# Substitutions in a nanobody against CMRF35-like molecule 7

Target, CMRF35-like molecule 7 from Aplocheiloidei: MKIRLIITIFLLGGLWETEALTGDVGQKVTIKCVHSYADTNVKYFCSGACSDRDVLITSRKPDSSGKYSIKDEGNTFYVTISDLKLEDSGTYWCGIERVGADTFVKVILTVKQSE

Starting nanobody, numbered sequentially: QVQLQESGGGLVQAGGSLRLSCAASGRTDSINIMGWFRQAPGKEREFVAAIKLSDGSTNYADSVKGRFTISRDNAKNTVYLQMNSLKPEDTAVYYCAASESTSFKGPYGYWGQGTQVTVSS

Backbone model:
């Protein structure tokens, strides 16, 4: 089992940073999401356009569906995507609920077949 | 790939007005929301206003309600921010932003280069 951890650093305002991750089919990947001034805020992870239906997991209901899990450590939270498939490749967002617009880190995941 | 180009920034006296424009180009079919953020020196970027392109519904930050109005021209892929009753506190770089989300909260994945607005007392 291979676990990949990539450290993401938020600047104030958040959306000018993009993290690229690679994972292997059948493995898992862990995303480290770092946000300033987010100690008690609700955290979430979403896919694609991140409309309401695209939310995959939230710190309000951290019980995993088996595919996604979230570990909220305040200004840092971790999201794990398990049992990677090729179709899991795509755009994701680490989100923090804020007043007004939320803050985000963009994550681009590429899943590949192992050699 | 979506490009956003702001215009209309400048210097204005307190109490005055400015109108900002943001033209979107490229693959705009997936854009559902356009809006404005601003960042003053030494401060965090803050949400100002946004409009849903489908139905024209809007969302405003409390600090600008009643003074700023966002509007759209879908035929031109352009949104406007009419800024009235300007205060020195409105001085900032204003960024146009666009989202593929149907939620005003974001994420805003496309950004312009910014236009400076300076309000002198």
């Amino acid at each position: 089992m291979k676990i990949r951890l990539i450290i993401t650093i938020f600047l104030l305002g958040g959306l000018w940073e993009t993290e690229a991750l690679t994972g292997d089919v059948g493995q898992k990947v862990t995303i480290k999401c770092v946000h300033s001034y987010a100690d008690t805020n609700v955290k979430y992870f979403c896919s694609g356009a991140c409309s309401d239906r695209d939310v995959l997991i939230t710190s309000r209901k951290p019980d995993s569906s088996g595919k996604y899990s979230i570990k909220d450590e305040g200004n840092t939270f971790y999201v794990t995507i398990s049992d990677l498939k090729l179709e899991d490749s795509g755009t994701y967002w680490c989100g923090i609920e804020r007043v007004g617009a939320d803050t985000f880190v963009k994550v681009i995941l590429t899943v590949k077949q192992s050699e | 790939q979506v490009q956003l180009q702001e215009s209309g920034g400048g210097l204005v006296q307190a109490g005055g007005s400015l109108r900002l424009s943001c033209a979107a180009s490229g693959r705009t079919d997936s854009i559902n929301i356009m809006g404005w953020f601003r960042q003053a020196p030494g401060k965090e970027r803050e949400f100002v206003a946004a409009i849903k392109l489908s139905d024209g519904s809007t969302n405003y930050a409390d600090s600008v309600k009643g003074r700023f109005t966002i509007s759209r021209d879908n035929a031109k892929n352009t949104v406007y921010l009419q800024m009235n009753s300007l205060k020195p506190e409105d001085t900032a770089v204003y960024y146009c932003a666009a989202s593929e989300s149907t939620s005003f909260k974001g994420p805003y994945g496309y950004w312009g280069q910014g236009t400076q607005v300076t309000v002198s007392s």

Every structure here was modeled, and every binding effect was predicted rather than measured.

## Trial 1: I to T at position 33, F to L at position 104

The binder's I33 (CDR1) had no steady contact, and its F104 (CDR3) grazed target A101. With both substitutions, the binder was predicted to bind more avidly, and it became the template. The pose shifted, but neither new residue made a steady contact to explain the gain.

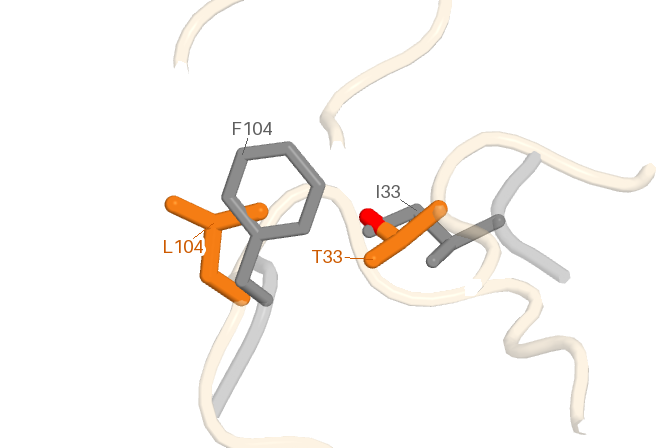
I to T at position 33 and F to L at position 104, with old side chains gray, new ones orange, and no target residue (otherwise blue) near enough to draw. Dashes in these pictures mark polar contacts in a single prediction; the text follows the consensus of the predictions, so the two can differ.

## Trial 2: S to N at position 101, S to G at 103, G to A at 109

In CDR3, S101 hydrogen-bonded to target C50's backbone, while S103 and G109 made only glancing contacts. Frankly, the prediction looked like a large step backward. N101 bonded to target A49 and C50, and A109 packed against target W93. However, binder T102 lost both hydrogen bonds to target S51, which may have outweighed those additions.

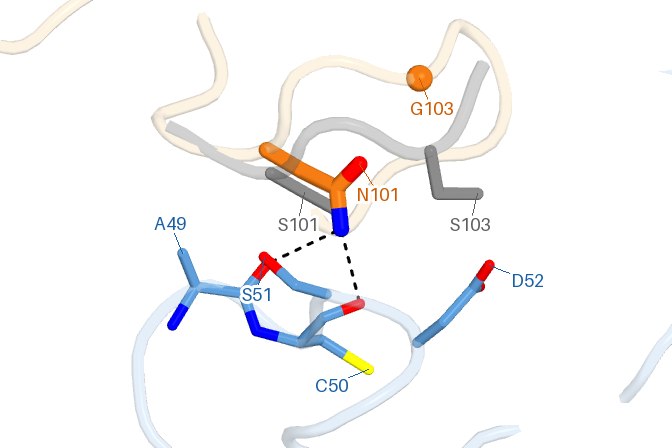
S to N at position 101 and S to G at 103, beside target A49 through D52.

## Trial 3: S to Y at position 101, K to L at 105, P to I at 107

Besides S101, this changed two well-connected CDR3 residues. K105 formed a salt bridge with target D102 and bonded to the backbone of target R98, G100 and D102. P107 nestled against target W16, C50, W93 and F104. In this variant, the predicted hold was far weaker. No reliable pose emerged, though leucine's inability to form a salt bridge was one plausible cause.

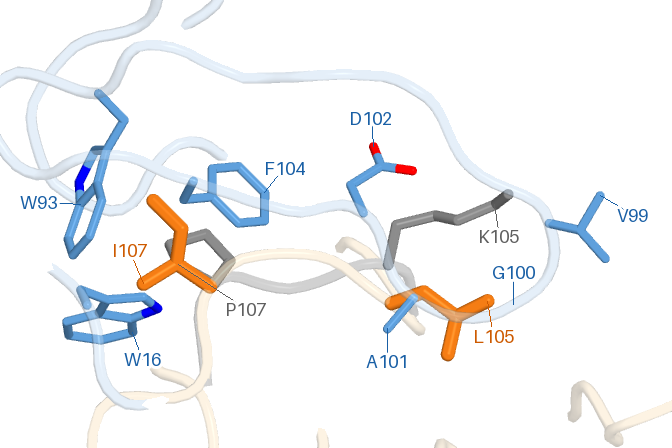
K to L at position 105 and P to I at 107, overlaid on the template's pose near target W93 and D102.

## Trial 4: S to R at position 101, P to T at 107

Consider replacing S101 and P107, both partners of target C50, while keeping K105. Relative to the template, computed affinity was sharply lowered. The binder could not be placed confidently. Arginine may have been too bulky, or threonine a poor replacement for a rigid, nonpolar ring among aromatics.

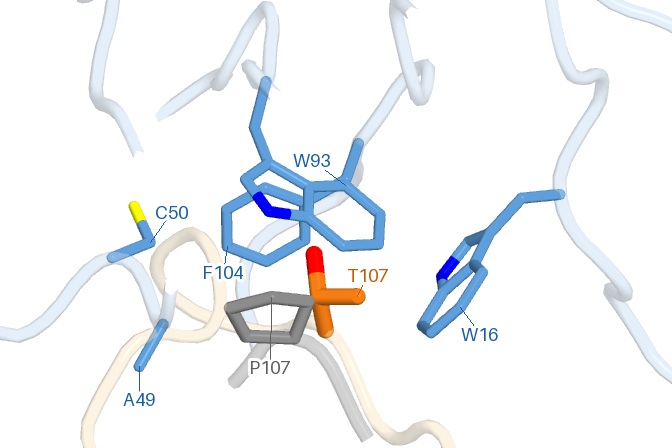
P to T at position 107, overlaid on the template's pose near target C50, W93 and F104.

## Trial 5: E to G at position 100, S to G at 101, K to T at 105

E100 (CDR3) brushed target A49 and S51, while S101 and K105 supplied hydrogen bonds. The predicted call: far worse. The pose was uncertain, but two glycines could have loosened the loop, and threonine lacked lysine's reach and charge.

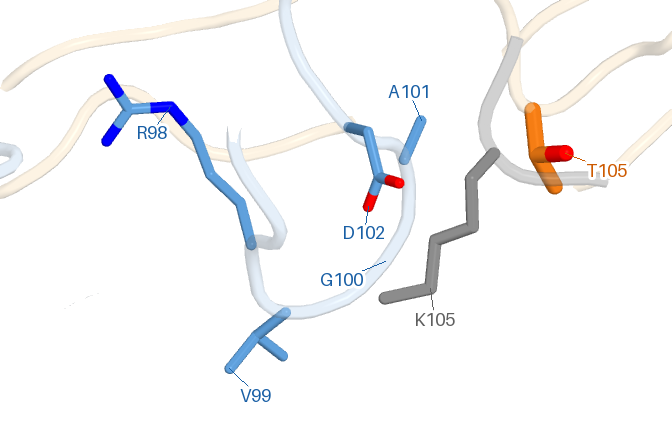
K to T at position 105, beside target R98 through D102.

## Trial 6: P to Y at position 107, G to V at 109

P107 sat against the target's aromatic patch, and G109 skimmed target W16. With these substitutions, the binder was expected to bind far less avidly. No dependable pose resulted; the larger side chains may have crowded the patch.

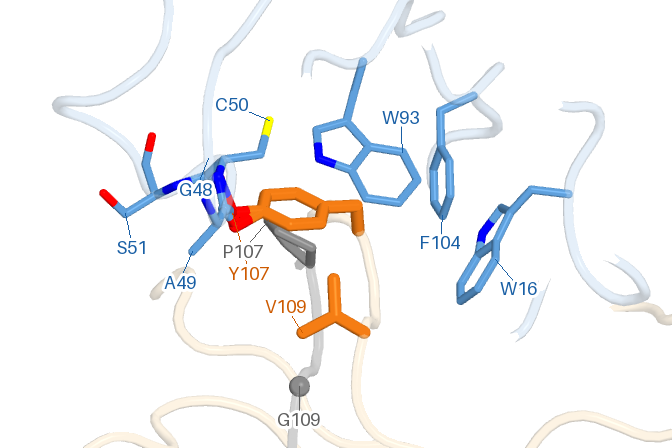
P to Y at position 107 and G to V at 109, near target W16, W93 and F104.

## Trial 7: E to P at position 100, Y to R at 108

E100 lightly touched target A49 and S51, as Y108 (CDR3) did target W16 and A101. This mutant looked like a major setback in the model. It adopted a different pose, with neither new residue in steady contact. The original pair perhaps supported the loop's shape.

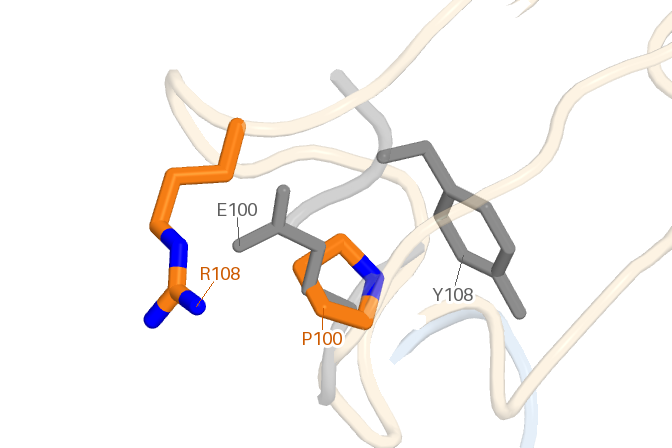
E to P at position 100 and Y to R at 108, with the template overlaid on the new pose.

## Trial 8: E to D at position 100, S to T at 101, P to R at 107

E100 was peripheral, whereas S101 and P107 both engaged target C50. In this variant, the computed hold was much weaker. No trustworthy pose was found. Two substitutions were conservative, making a charge at the aromatic patch the likeliest, though unproven, problem.

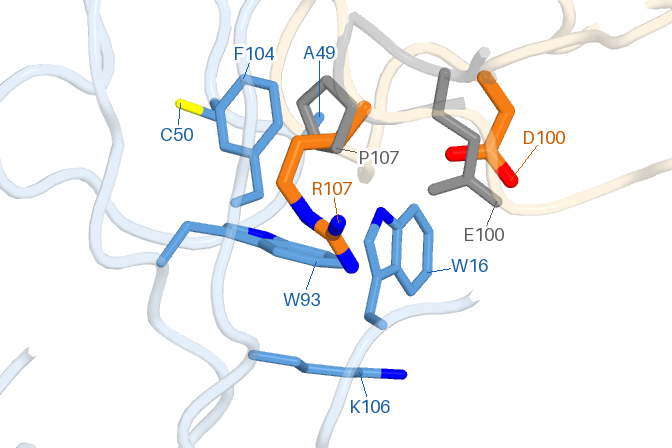
E to D at position 100 and P to R at 107, overlaid on the template's pose near target A49, W93 and F104.

## Trial 9: N to T at position 59, G to S at 106, Y to F at 108

Consider three light contacts: N59 (CDR2) with target G100, G106 (CDR3) with target C50 and F104, and Y108 with target W16 and A101. Predicted affinity fell steeply. In a shifted pose, S106 bonded to the backbone of target A49 and C50, but binder S101 and T102 lost their hydrogen bonds. A side chain at 106 may have displaced the loop.

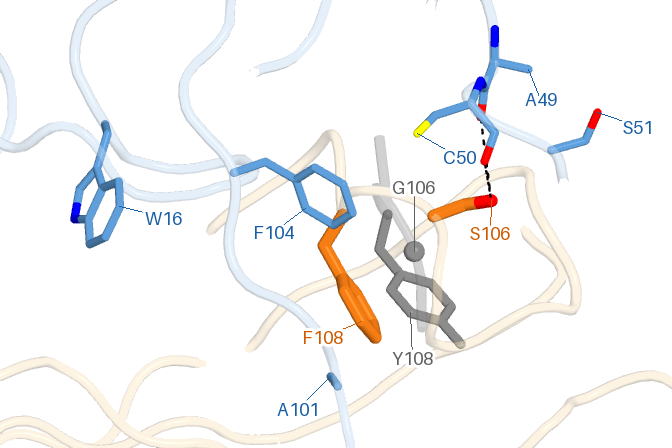
G to S at position 106 and Y to F at 108, near target A49, C50 and A101.

## Trial 10: N to D at position 59, E to R at 100

N59 grazed target G100, and E100 grazed target A49 and S51. The computed verdict: much worse. Both substitutions altered charge, but without a credible pose, contacts could not explain the loss.

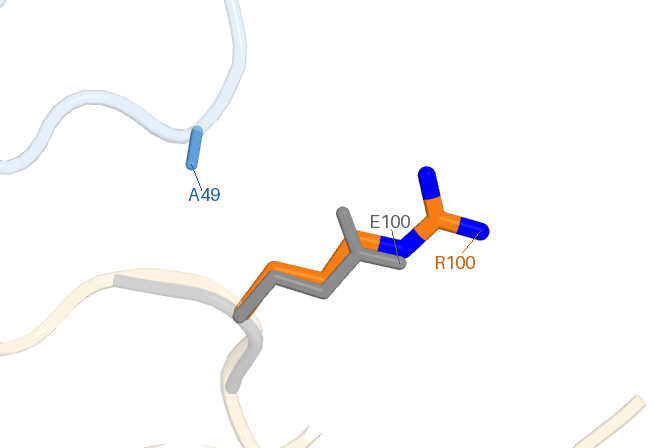
E to R at position 100, overlaid on the template's pose beside target A49.

## Trial 11: T to S at position 102, G to L at 106, Y to N at 108

T102 (CDR3) bonded twice to target S51; G106 and Y108 made only faint contacts. With these substitutions, the binder was predicted to bind far less tightly. Its placement was unresolved, though leucine may not have fitted where glycine had.

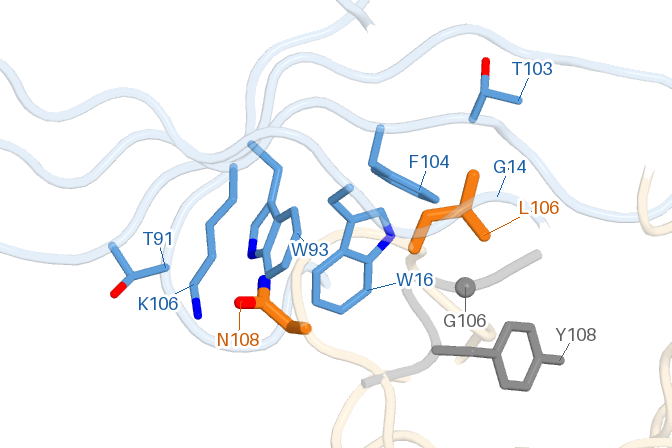
G to L at position 106 and Y to N at 108, overlaid on the template's pose near target W16, W93 and F104.

## Trial 12: N to H at position 59, Y to F at 108, G to I at 109

N59 skimmed target G100, while Y108 and G109 skimmed target W16. In the prediction, this mutant looked like an improvement, and it became the template. H59 hydrogen-bonded to the backbone of target V99 and G100, I109 packed against target W93, and S101 gained a bond to target S51's backbone. F108 remained peripheral. The gain probably came from adding contacts while preserving the central ones, although no substitution was tested alone.

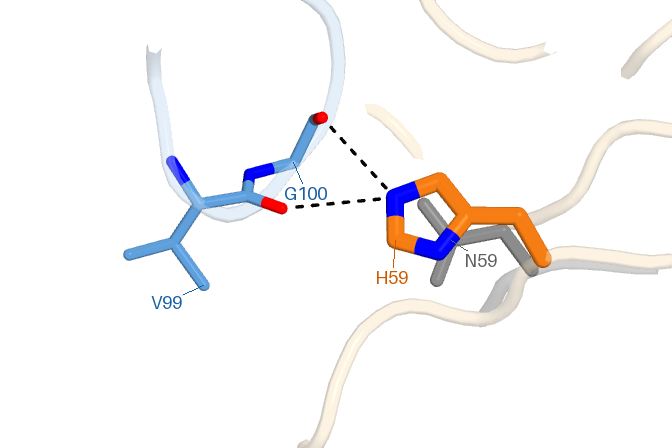
N to H at position 59, beside target V99 and G100.

## Trial 13: S to N at position 101, P to V at 107, F to L at 108

S101 now bonded to target C50 and S51, P107 rested against target C50, W93 and F104, and F108 brushed target W16 and A101. In this variant, the modeled hold was far weaker. No pose was convincing. Valine is also nonpolar, so proline's ring shape may have mattered.

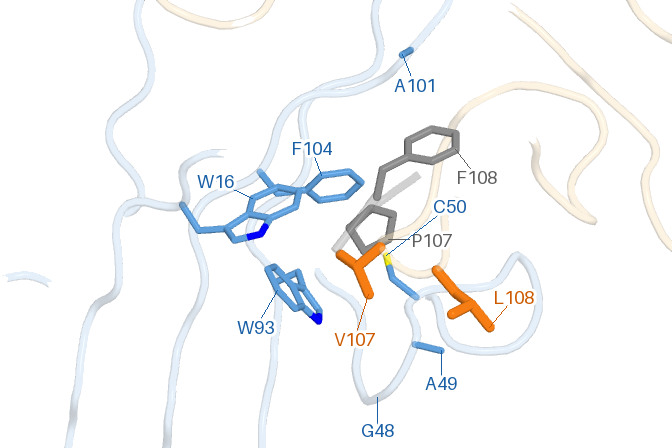
P to V at position 107 and F to L at 108, near target C50, W93 and F104.

## Trial 14: S to P at position 101, I to F at 109

Consider S101, bonded to the target backbone, and I109, lying against target W93. Replacing them greatly lowered the expected affinity. The pose was unreliable, but proline, unable to donate hydrogen bonds, was a plausible culprit.

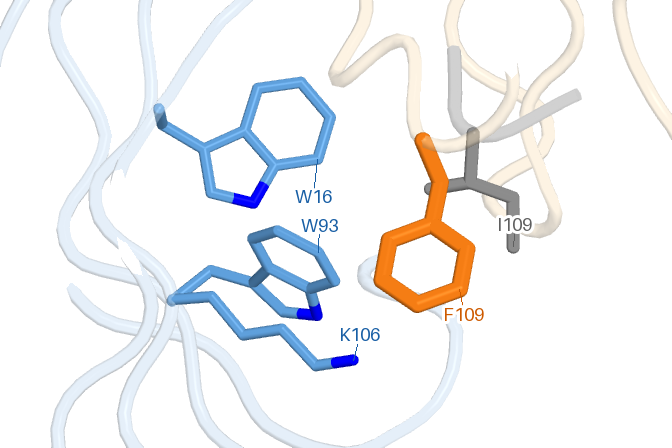
I to F at position 109, near target W16, W93 and K106.

## Trial 15: H to L at position 59, S to Y at 103, I to W at 109

H59 bonded to target V99 and G100, S103 grazed target C50 and D52, and I109 met target W93. The predicted call: far worse. Y103 bonded to target D102 and W109 packed against target A49 and W93, but L59 could not keep histidine's hydrogen bonds. That loss, or the added bulk, may have outweighed the new contacts.

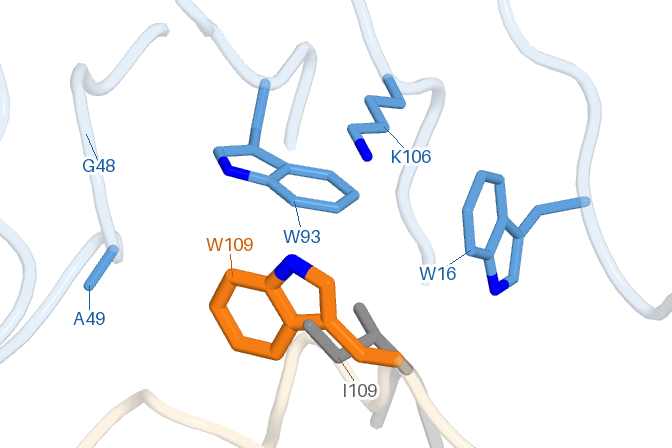
I to W at position 109, near target W16, A49 and W93.

## Trial 16: K to Y at position 105, F to L at 108

K105 paired with target D102, while F108 lightly touched target W16 and A101. With both replaced, the binder was predicted to bind much less avidly. No clear pose emerged; losing the positive charge probably contributed.

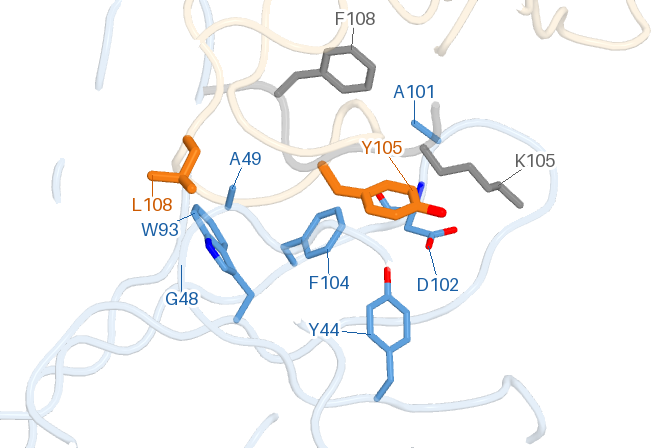
K to Y at position 105 and F to L at 108, overlaid on the template's pose near target A101 and D102.

## Trial 17: E to Q at position 100, G to S at 106

E100 brushed target A49 and S51, and G106 brushed target C50 and F104. Honestly, the modeled mutant looked like a big step backward. S106 bonded to target C50's backbone, but the pose shifted, S101 lost its bond there, and H59 lost both of its own. As in trial 9, this suggested that position 106 needed glycine.

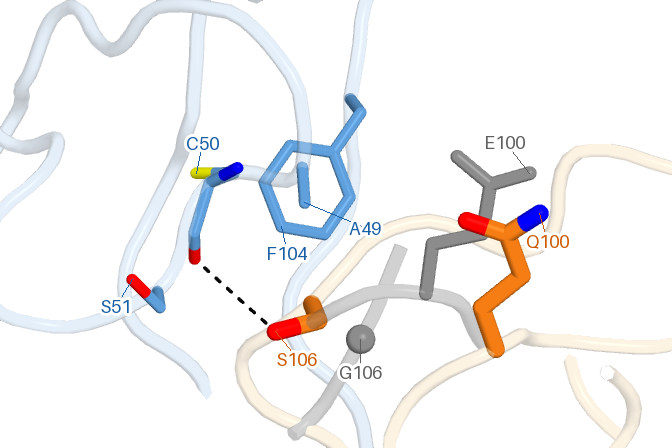
E to Q at position 100 and G to S at 106, near target A49, C50 and S51.

## Trial 18: N to A at position 32, K to R at 105

N32 (CDR1) had no stable contact, while K105 engaged target R98, A101 and D102. In this variant, the predicted hold was about unchanged, and the template was kept. R105 retained the salt bridge and added bonds to the backbone of target V99 and G100, while H59 lost its bond to target V99. Preserving the charge likely made the exchange tolerable.

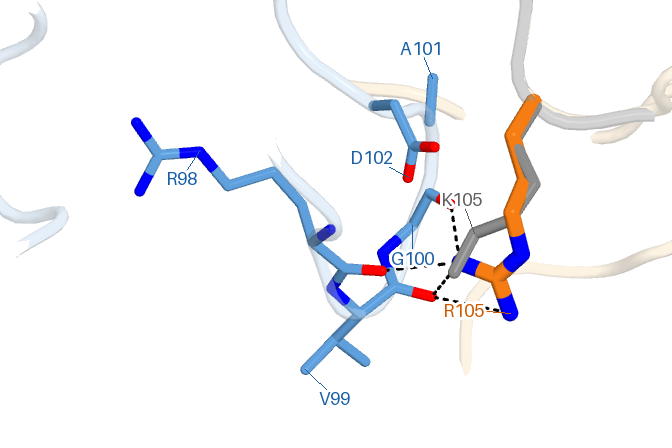
K to R at position 105, beside target R98 through D102.

## The final design and what the target wants

The best design came from trial 12 and was predicted to bind far better than the start. It carried T33 and L104 from trial 1, plus H59, F108 and I109.

Final sequence: QVQLQESGGGLVQAGGSLRLSCAASGRTDSINTMGWFRQAPGKEREFVAAIKLSDGSTHYADSVKGRFTISRDNAKNTVYLQMNSLKPEDTAVYYCAASESTSLKGPFIYWGQGTQVTVSS

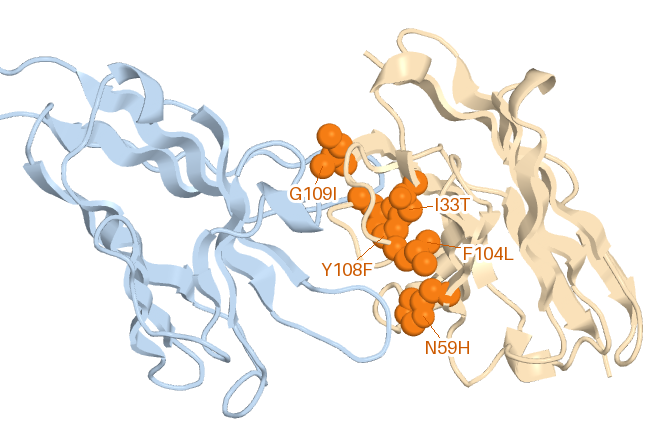
The final complex, with the target pale blue, the binder pale orange and substituted side chains as orange spheres.

The predictions favored an interface led by CDR3: small hydroxyl side chains at 101 and 102 for target C50 and S51, lysine or arginine at 105 for target D102, and proline at 107 against target C50, W93 and F104. Around that core, they favored a hydrogen-bonding histidine at 59 together with a nonpolar isoleucine at 109. Framework aromatics completed the surface, with binder F37 and F47 against target A101, and W111 against target W16.

They disfavored variants that replaced the binder's E100, S101, G106 or P107, removed the charge at 105, or put an aromatic at 109. Those substitutions always came with others, so individual blame remained an inference. New contacts generally did not pay when established hydrogen bonds were lost.